# Mutations in a minibinder against BolA

The target was the DNA-binding transcriptional regulator BolA from *Escherichia coli*.

Target sequence: MMIRERIEEKLRAAFQPVFLEVVDESYRHNVPAGSESHFKVVLVSDRFTGERFLNRHRMIYSTLAEELSTTVHALALHTYTIKEWEGLQDTVFASPPCRGAGSIA

Starting binder: MKEKIYILLLPEFEGGDDYNFIIWFKFKLPRKEAIKLVKAYIRKDEKLAKRYYKKHGKKPTAKFKRDYENILDVIQDLKNILKKLEQ

The predicted pose of the binder on its target:
């Protein structure tokens, strides 16, 4: 299993997000090709309601403690409640919600 | 003699002067180097907090208050880490 997929699986289980994006950004950081060491996370969950920013980030890197002890070197963390996320959508004027390609299985 | 290695997650506030996100970087360092690096991060983030307050604090929005408090929370966390390293 790729490290990105493991991170996705763990974050879905811990936070039940309405939106989750995990992107391997290692190619941007002068590391060997195929490294899975730098990740961007966008996580929208009501588990963050009432939580200050630092505690949201602590919840995430606590969940990913194994990956952070081994291969992951950097996490770029973007955290939102559903209400915060909806506010961003309204401000950005019709930026569509992050919908994947409209492929029907 | 073996030196103990400390694993640190240290924050870079990104997105220019008005930060948009944090990148947490992992460092593996012996105690002396860990103390030195955490002190450097505290100084950097205190400077960021002052700059951010100077730019936004005269007309505080809810966004400013939240963002400023988040920087201060991180600074306090770094100070707590430093205290533990210096024990």
């Amino acid at each position: 299993m790729m490290i990105r997929e493991r991170i996705e699986e763990k974050l879905r289980a811990a936070f039940q997000p309405v939106f989750l994006e995990v992107v391997d950004e290692s190619y941007r950081h002068n590391v060997p090709a195929g490294s899975e060491s730098h990740f961007k996370v966008v996580l929208v969950s009501d588990r963050f309601t009432g939580e200050r920013f630092l505690n949201r980030h602590r919840m995430i890197y606590s969940t990913l403690a194994e990956e952070l002890s081994t291969t992951v070197h950097a996490l770029a963390l973007h955290t939102y409640t559903i209400k915060e996320w909806e506010g961003l959508q309204d401000t950005v004027f019709a930026s569509p919600p992050c919908r994947g390609a409209g492929s029907i299985a | 003699m073996k030196e103990k290695i400390y694993i640190l997650l240290l924050p870079e506030f990104e997105g220019g002067d008005d930060y948009n996100f944090i990148i947490w970087f992992k460092f593996k360092l012996p105690r002396k180097e860990a103390i030195k690096l955490v002190k450097a991060y505290i100084r950097k983030d205190e400077k960021l907090a002052k700059r951010y307050y100077k730019k936004h604090g005269k007309k505080p929005t809810a966004k400013f208050k939240r963002d400023y408090e988040n920087i201060l929370d991180v600074i306090q966390d770094l100070k707590n880490i430093l205290k533990k390293l210096e024990q």

None of these binders was made or assayed, so every structure and binding effect described here is a computed prediction.

## Alanine in place of Ile22, proline in place of Ile23

Predicted binding was far weaker than for the starting binder, which remained the working design. In the binder's second strand, Ile22 had touched target Phe53 and His57 and formed a backbone hydrogen bond with Leu77; alanine kept only the Phe53 contact. Proline still met target Ala76, but it lacks an amide hydrogen and fits strands poorly, so it may have disturbed the backbone pairing.

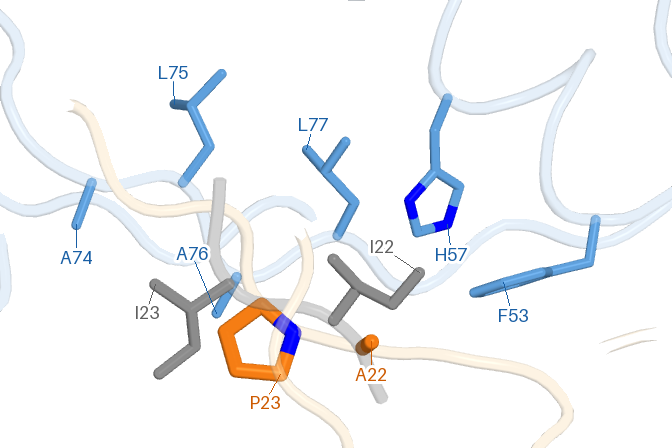
Alanine and proline in place of binder Ile22 and Ile23 near target Phe53, Ala76 and Leu77, with old side chains gray, new ones orange and target residues blue. These views use one predicted model apiece and draw its polar contacts as dashes; the discussion ignores those that don't recur across predictions.

## Tyrosine in place of Trp24

This second-strand mutation was predicted to be harmless but offered no gain and was not kept. Tyrosine preserved the hydrogen bonds to target His57 and the Leu75 backbone, and the packing against Tyr61 and Leu77. It lost target Leu54 and reached Gly102 and Ser103 as the binder shifted. A smaller polar aromatic ring apparently did most of tryptophan's job.

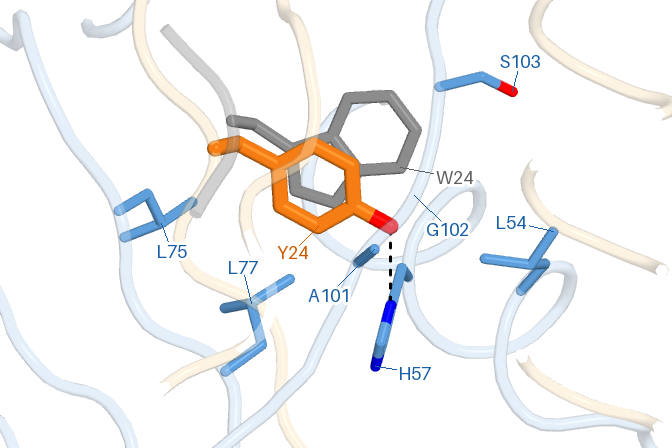
Tyrosine in place of binder Trp24, with target Leu54, His57, Leu75 and Leu77.

## Histidine in place of Phe21, glutamine in place of Glu69

Predicted binding hardly changed, and neither mutation was retained. At binder loop position 21, histidine stayed against target His78, left Ala76 and hydrogen-bonded to Tyr80. In the binder's second helix, neutral glutamine reduced a salt bridge with target Arg52 to simple contact. Gain and loss may have balanced, or both may have been small.

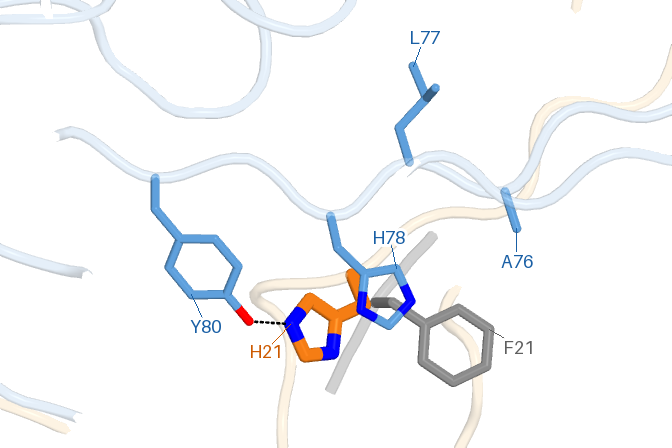
Histidine in place of binder Phe21, with target Ala76, His78 and Tyr80.

## Valine in place of Ile23, leucine in place of Lys26

The pair was predicted to be harmful and was dropped. Binder Lys26, in the second strand, had donated hydrogen bonds to the backbone of target Leu68, Thr70 and Val72. Leucine kept the backbone pairing with target His73, but its hydrocarbon side chain could not replace those bonds. Since valine still touched target Ala76, losing the lysine was the likelier cause.

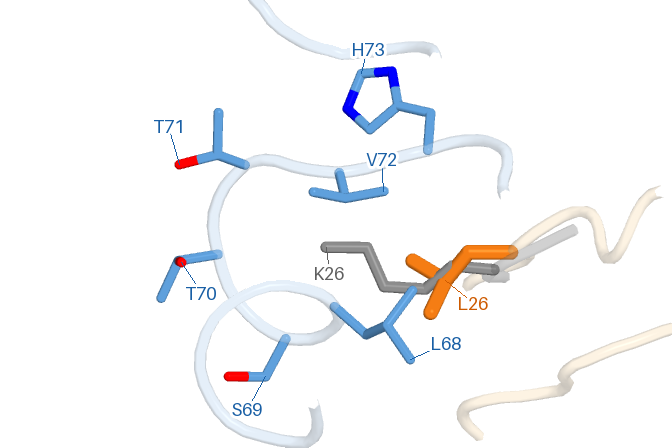
Leucine in place of binder Lys26, with target Leu68, Thr70, Val72 and His73.

## Glutamine in place of Ile7

Predicted binding was stronger, and this mutant became the working design. Ile7, in the binder's first strand, had no consistent contact with the target, and glutamine only grazed target Leu68 and Ser69. A polar side chain may suit this edge of the interface, but the contacts did not explain the gain.

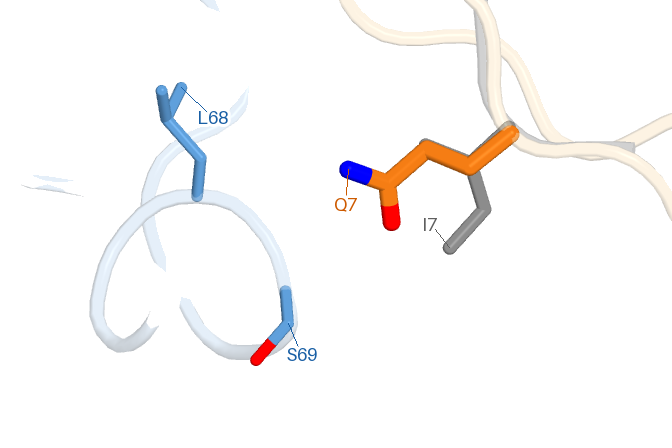
Glutamine in place of binder Ile7, with target Leu68 and Ser69.

## Histidine in place of Phe21, phenylalanine in place of Asp77

Together these were predicted to be harmless, and the working design stayed as it was. Histidine again added a hydrogen bond to target Tyr80. In the binder's second helix, phenylalanine kept aspartate's contact with target Leu54 but gave up its salt bridge to Arg58, suggesting that this charge pair was dispensable.

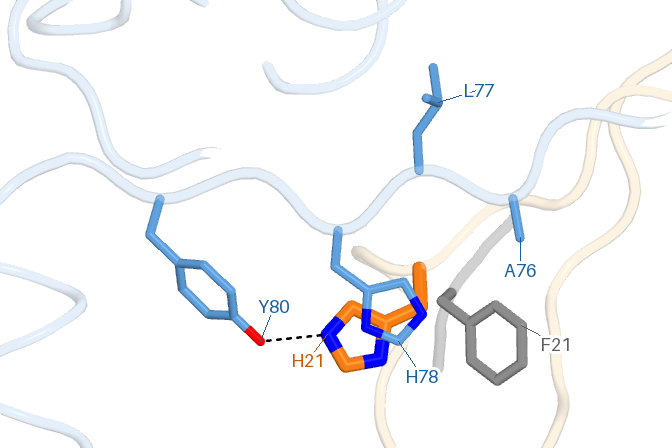
Histidine in place of binder Phe21, beside target His78 and Tyr80.

## Methionine in place of Leu9, leucine in place of Phe25

The mutant had far weaker predicted binding and was set aside. Binder Leu9, in the first strand, had rested against target Tyr61 and Leu68, and Phe25, in the second, against target Ala74. Both replacements merely brushed those partners. Looser hydrophobic packing probably accounted for the loss, though neither mutation was examined alone.

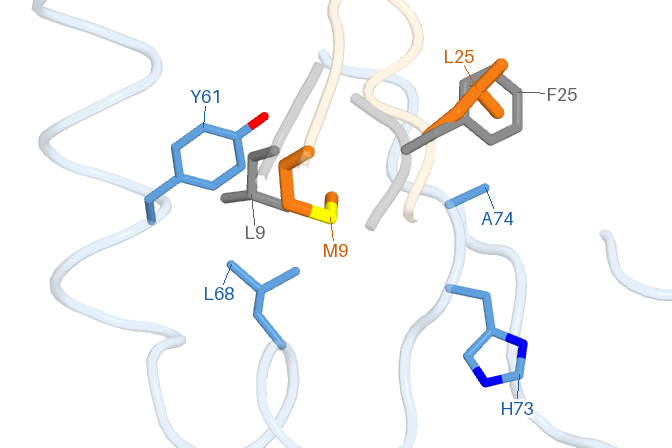
Methionine and leucine in place of binder Leu9 and Phe25, with target Tyr61, Leu68 and Ala74.

## Valine in place of Tyr19, phenylalanine in place of Asn70

Predicted binding stayed about level, and the pair was not adopted. Binder loop position 19 made no lasting target contact with either side chain. In the second helix, phenylalanine extended asparagine's contact with target Phe53 to Leu54 and His57, yet the broader packing brought no net benefit.

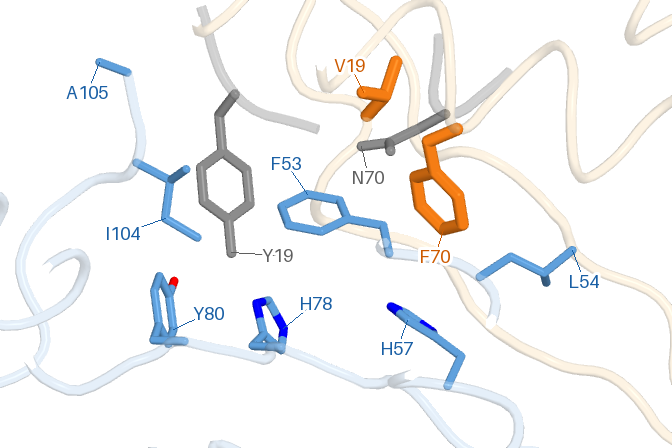
Valine and phenylalanine in place of binder Tyr19 and Asn70, with target Phe53, Leu54, His57 and His78.

## Tyrosine in place of Leu9, glutamine in place of Ile22

These mutations were predicted to be very harmful and were discarded. Both kept the old contacts and added a hydrogen bond, tyrosine to the backbone of target Leu68 and glutamine to target His57. However, binder Lys26 lost its bond to target Val72 and its packing against His73. The new bonds may not have repaid that disturbance and the cost of taking polar groups out of water.

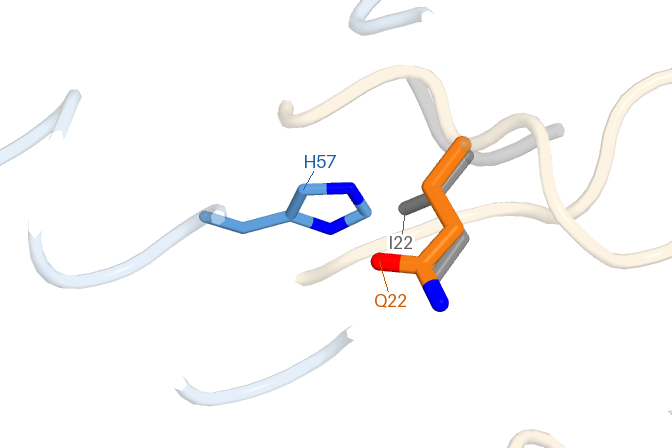
Glutamine in place of binder Ile22, with target His57.

## Phenylalanine in place of Ile23, tryptophan in place of Asp77

Predicted binding was much weaker, so the working design stood. Phenylalanine kept target Ala76 and also reached His29 and Ala74. Tryptophan stayed on target Leu54 and traded the Arg58 salt bridge for a hydrogen bond to Tyr61. The contacts gave no clear reason for so large a loss, although two bulkier residues might have strained the fit.

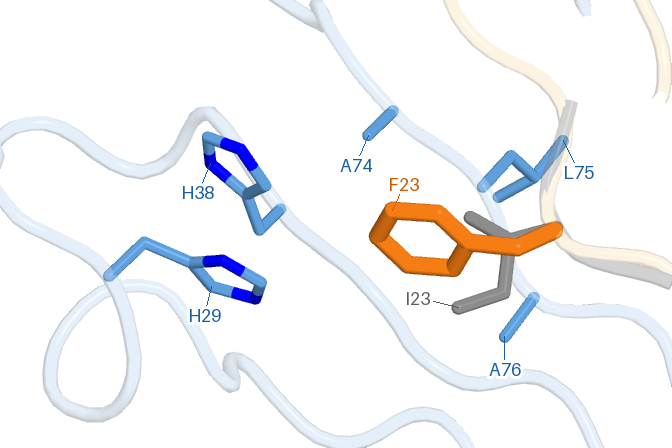
Phenylalanine in place of binder Ile23, with target His29, Ala74 and Ala76.

## Glutamine in place of Glu69

On its own, this mutation was predicted to be harmless, and it was not carried forward. Glutamine still lay against target Arg52 without the salt bridge. That bridge apparently contributed little, as is common where water competes for surface charges.

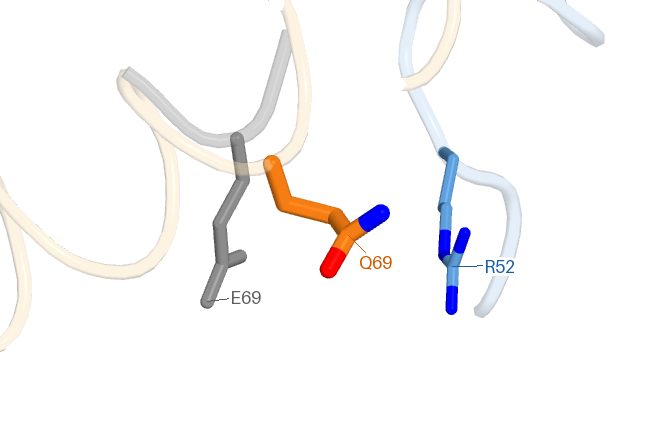
Glutamine in place of binder Glu69, with target Arg52.

## Tyrosine in place of Trp24, glutamine in place of Glu69

The combination left predicted binding essentially unchanged and was not kept. Tyrosine lost target Leu54 but held His57, Tyr61, Leu75 and Leu77, while glutamine again touched target Arg52 without a charge pair. Mutations tolerated separately were thus also tolerated together.

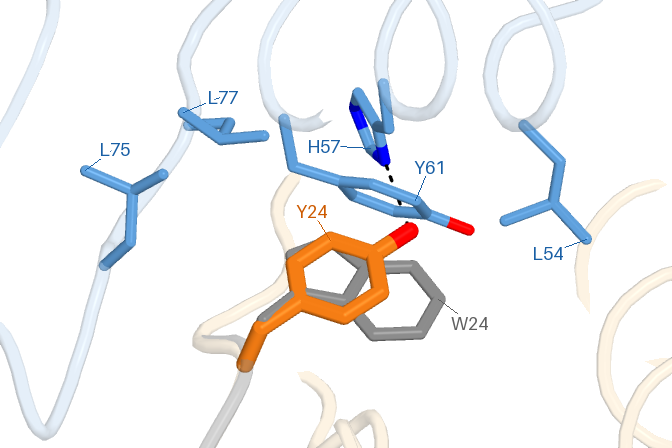
Tyrosine in place of binder Trp24, among target Leu54, His57, Tyr61 and Leu77.

## Alanine in place of Ile22, phenylalanine in place of Asp77

Slightly stronger predicted binding made this the working design, with Gln7 retained. Alanine touched target Phe53 where isoleucine had touched His57, and the backbone bond to Leu77 survived, supporting proline as the earlier culprit. Phenylalanine lay against target Leu54 and Arg58, replacing the salt bridge with packing. Binder Phe13 and Val74 also reached target Phe53, perhaps because alanine left room, but the small gain belonged to the pair.

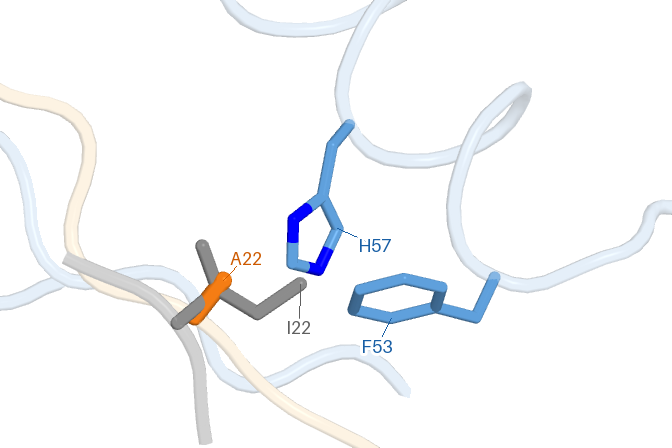
Alanine in place of binder Ile22, with target Phe53 and His57.

## Lysine in place of Ala22, leucine in place of Trp24

Predicted binding became far weaker, and both mutations were rejected. Leucine lost all of tryptophan's packing and its hydrogen bond to target His57. The binder shifted, pairing position 24 with the backbone of target His73 instead of Leu75, while lysine left target Phe53 and Leu77 for Ala76. Removing the aromatic anchor, adding a long charged side chain, or both probably pushed the strand out of register.

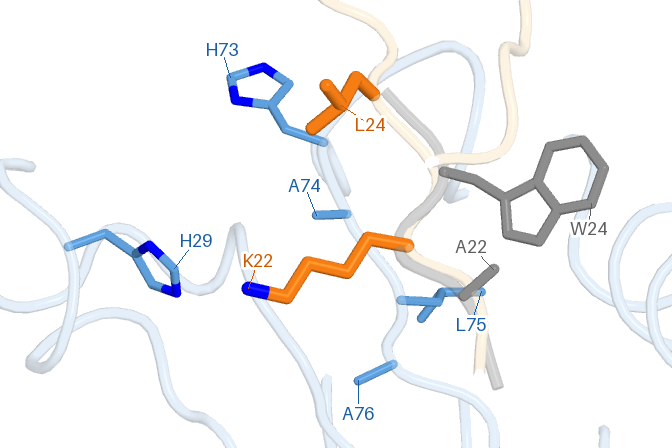
Lysine and leucine in place of binder Ala22 and Trp24 near target His73, Leu75 and Ala76, with the old binder laid onto the new pose.

## Tryptophan in place of Leu9, leucine in place of Phe25

This pair was predicted to be harmful and went no further. Tryptophan kept target Tyr61 and Leu68 and added Val72 and His73, while leucine still touched target Ala74. Elsewhere, binder Arg66 approached the like-charged target Arg56 but also formed a salt bridge with Glu84. These contacts did not clearly explain the loss.

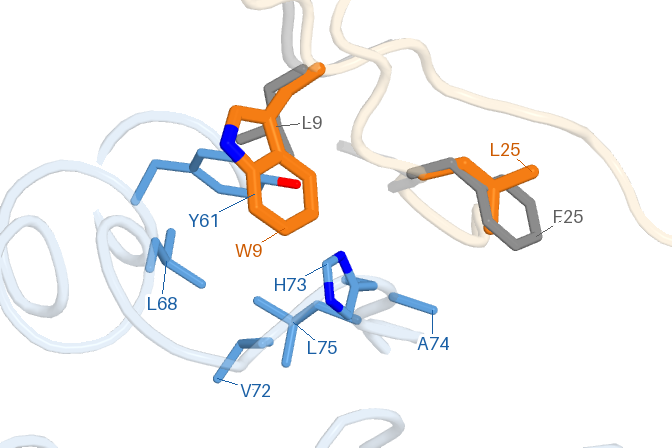
Tryptophan and leucine in place of binder Leu9 and Phe25, with target Tyr61, Leu68, His73 and Ala74.

## Tyrosine in place of Glu69, threonine in place of Asn70

Weaker predicted binding ruled this mutant out. Glutamate had both packed and formed a salt bridge with target Arg52, whereas tyrosine scarcely reached it. Threonine kept the contact with target Phe53, but binder Val74 lost its own. Because the bridge had been dispensable earlier, reduced packing or threonine's poor fit in helices seemed the likelier cause.

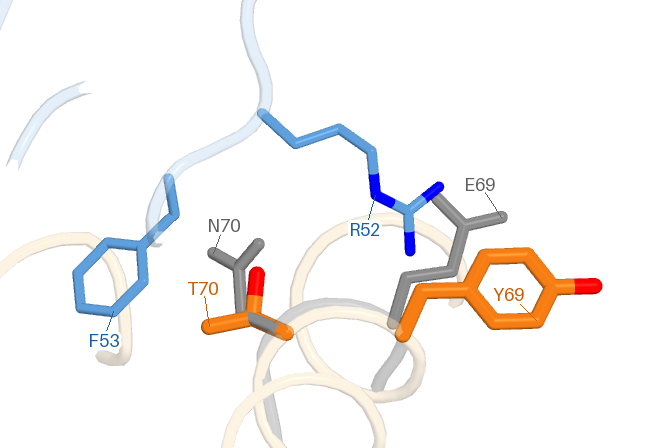
Tyrosine and threonine in place of binder Glu69 and Asn70, with target Arg52 and Phe53.

## Histidine in place of Phe21, glutamine in place of Glu69

This time the pair was predicted to be helpful, and it joined the working design. Phenylalanine had only rested against target His78; histidine also hydrogen-bonded to it and touched Tyr80. Binder Glu14 gained contact with target His78, and glutamine stayed against target Arg52. The same pair had been neutral in the starting binder, so its benefit apparently depended on the mutations accepted since.

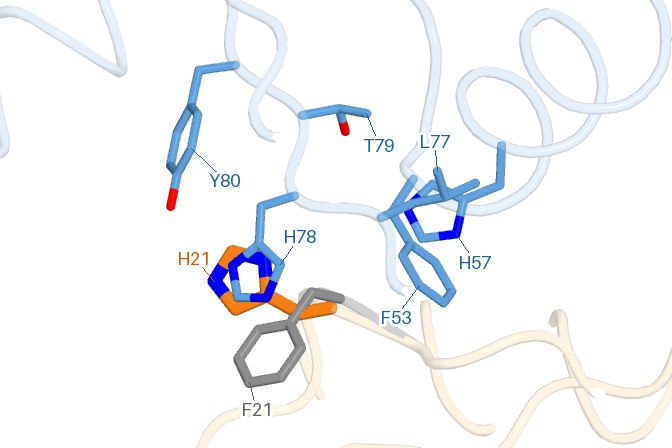
Histidine in place of binder Phe21, near target His78, Thr79 and Tyr80.

## Phenylalanine in place of Leu9, tyrosine in place of Phe77

Predicted binding was weaker, and the working design was retained. Phenylalanine met target Tyr61 and Leu68, as leucine had. Tyrosine kept target Leu54 and hydrogen-bonded to Tyr61 but lost Arg58, and binder Glu14 no longer packed against target His78. Either the extra bulk or the added hydroxyl could have been responsible.

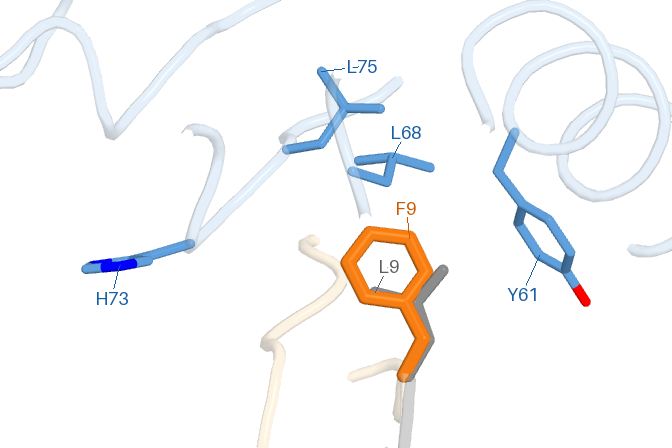
Phenylalanine in place of binder Leu9, with target Tyr61 and Leu68.

## The final design and what BolA favors

The best design overall carried glutamine in place of Ile7, histidine in place of Phe21, alanine in place of Ile22, glutamine in place of Glu69 and phenylalanine in place of Asp77. Its predicted binding was far stronger than the starting binder's, and its interface was modelled with confidence.

Final binder: MKEKIYQLLLPEFEGGDDYNHAIWFKFKLPRKEAIKLVKAYIRKDEKLAKRYYKKHGKKPTAKFKRDYQNILDVIQFLKNILKKLEQ

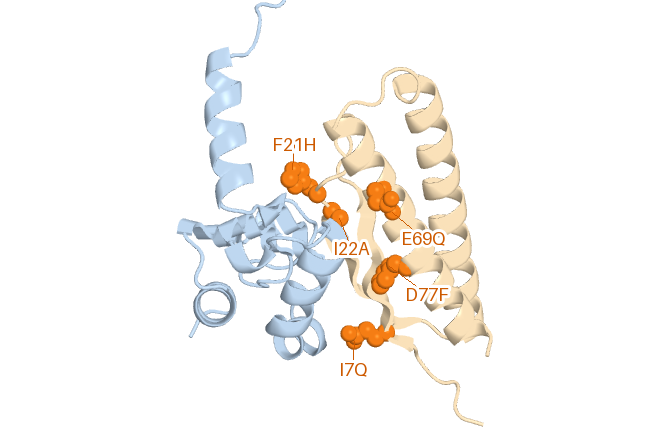
The final complex, with the target pale blue, the binder pale orange and side chains that differ from the start as orange spheres.

The predictions favored a binder strand whose positions 22, 24 and 26 paired with the backbone of target Leu77, Leu75 and His73. Along it, they favored tryptophan or tyrosine at 24 to pack and hydrogen-bond with target His57, phenylalanine at 25 over target Ala74, and lysine at 26 to reach the target's backbone carbonyls.

Around that strand, the preferred binder had glutamine at 7, leucine at 9 against target Tyr61 and Leu68, and a small residue at 22 together with phenylalanine at 77, covering target Phe53, Leu54 and Arg58. In that setting, histidine at 21 beside target His78 was favored in combination with glutamine at 69. Salt bridges from binder positions 69 and 77 appeared optional.

The predictions argued against replacing binder Leu9, Phe25 or Lys26, and against long polar residues at 22, proline or phenylalanine at 23, leucine at 24, tyrosine at 69 with threonine at 70, and tryptophan or tyrosine at 77. All these warnings came from double mutants, so each mutation's share remained uncertain.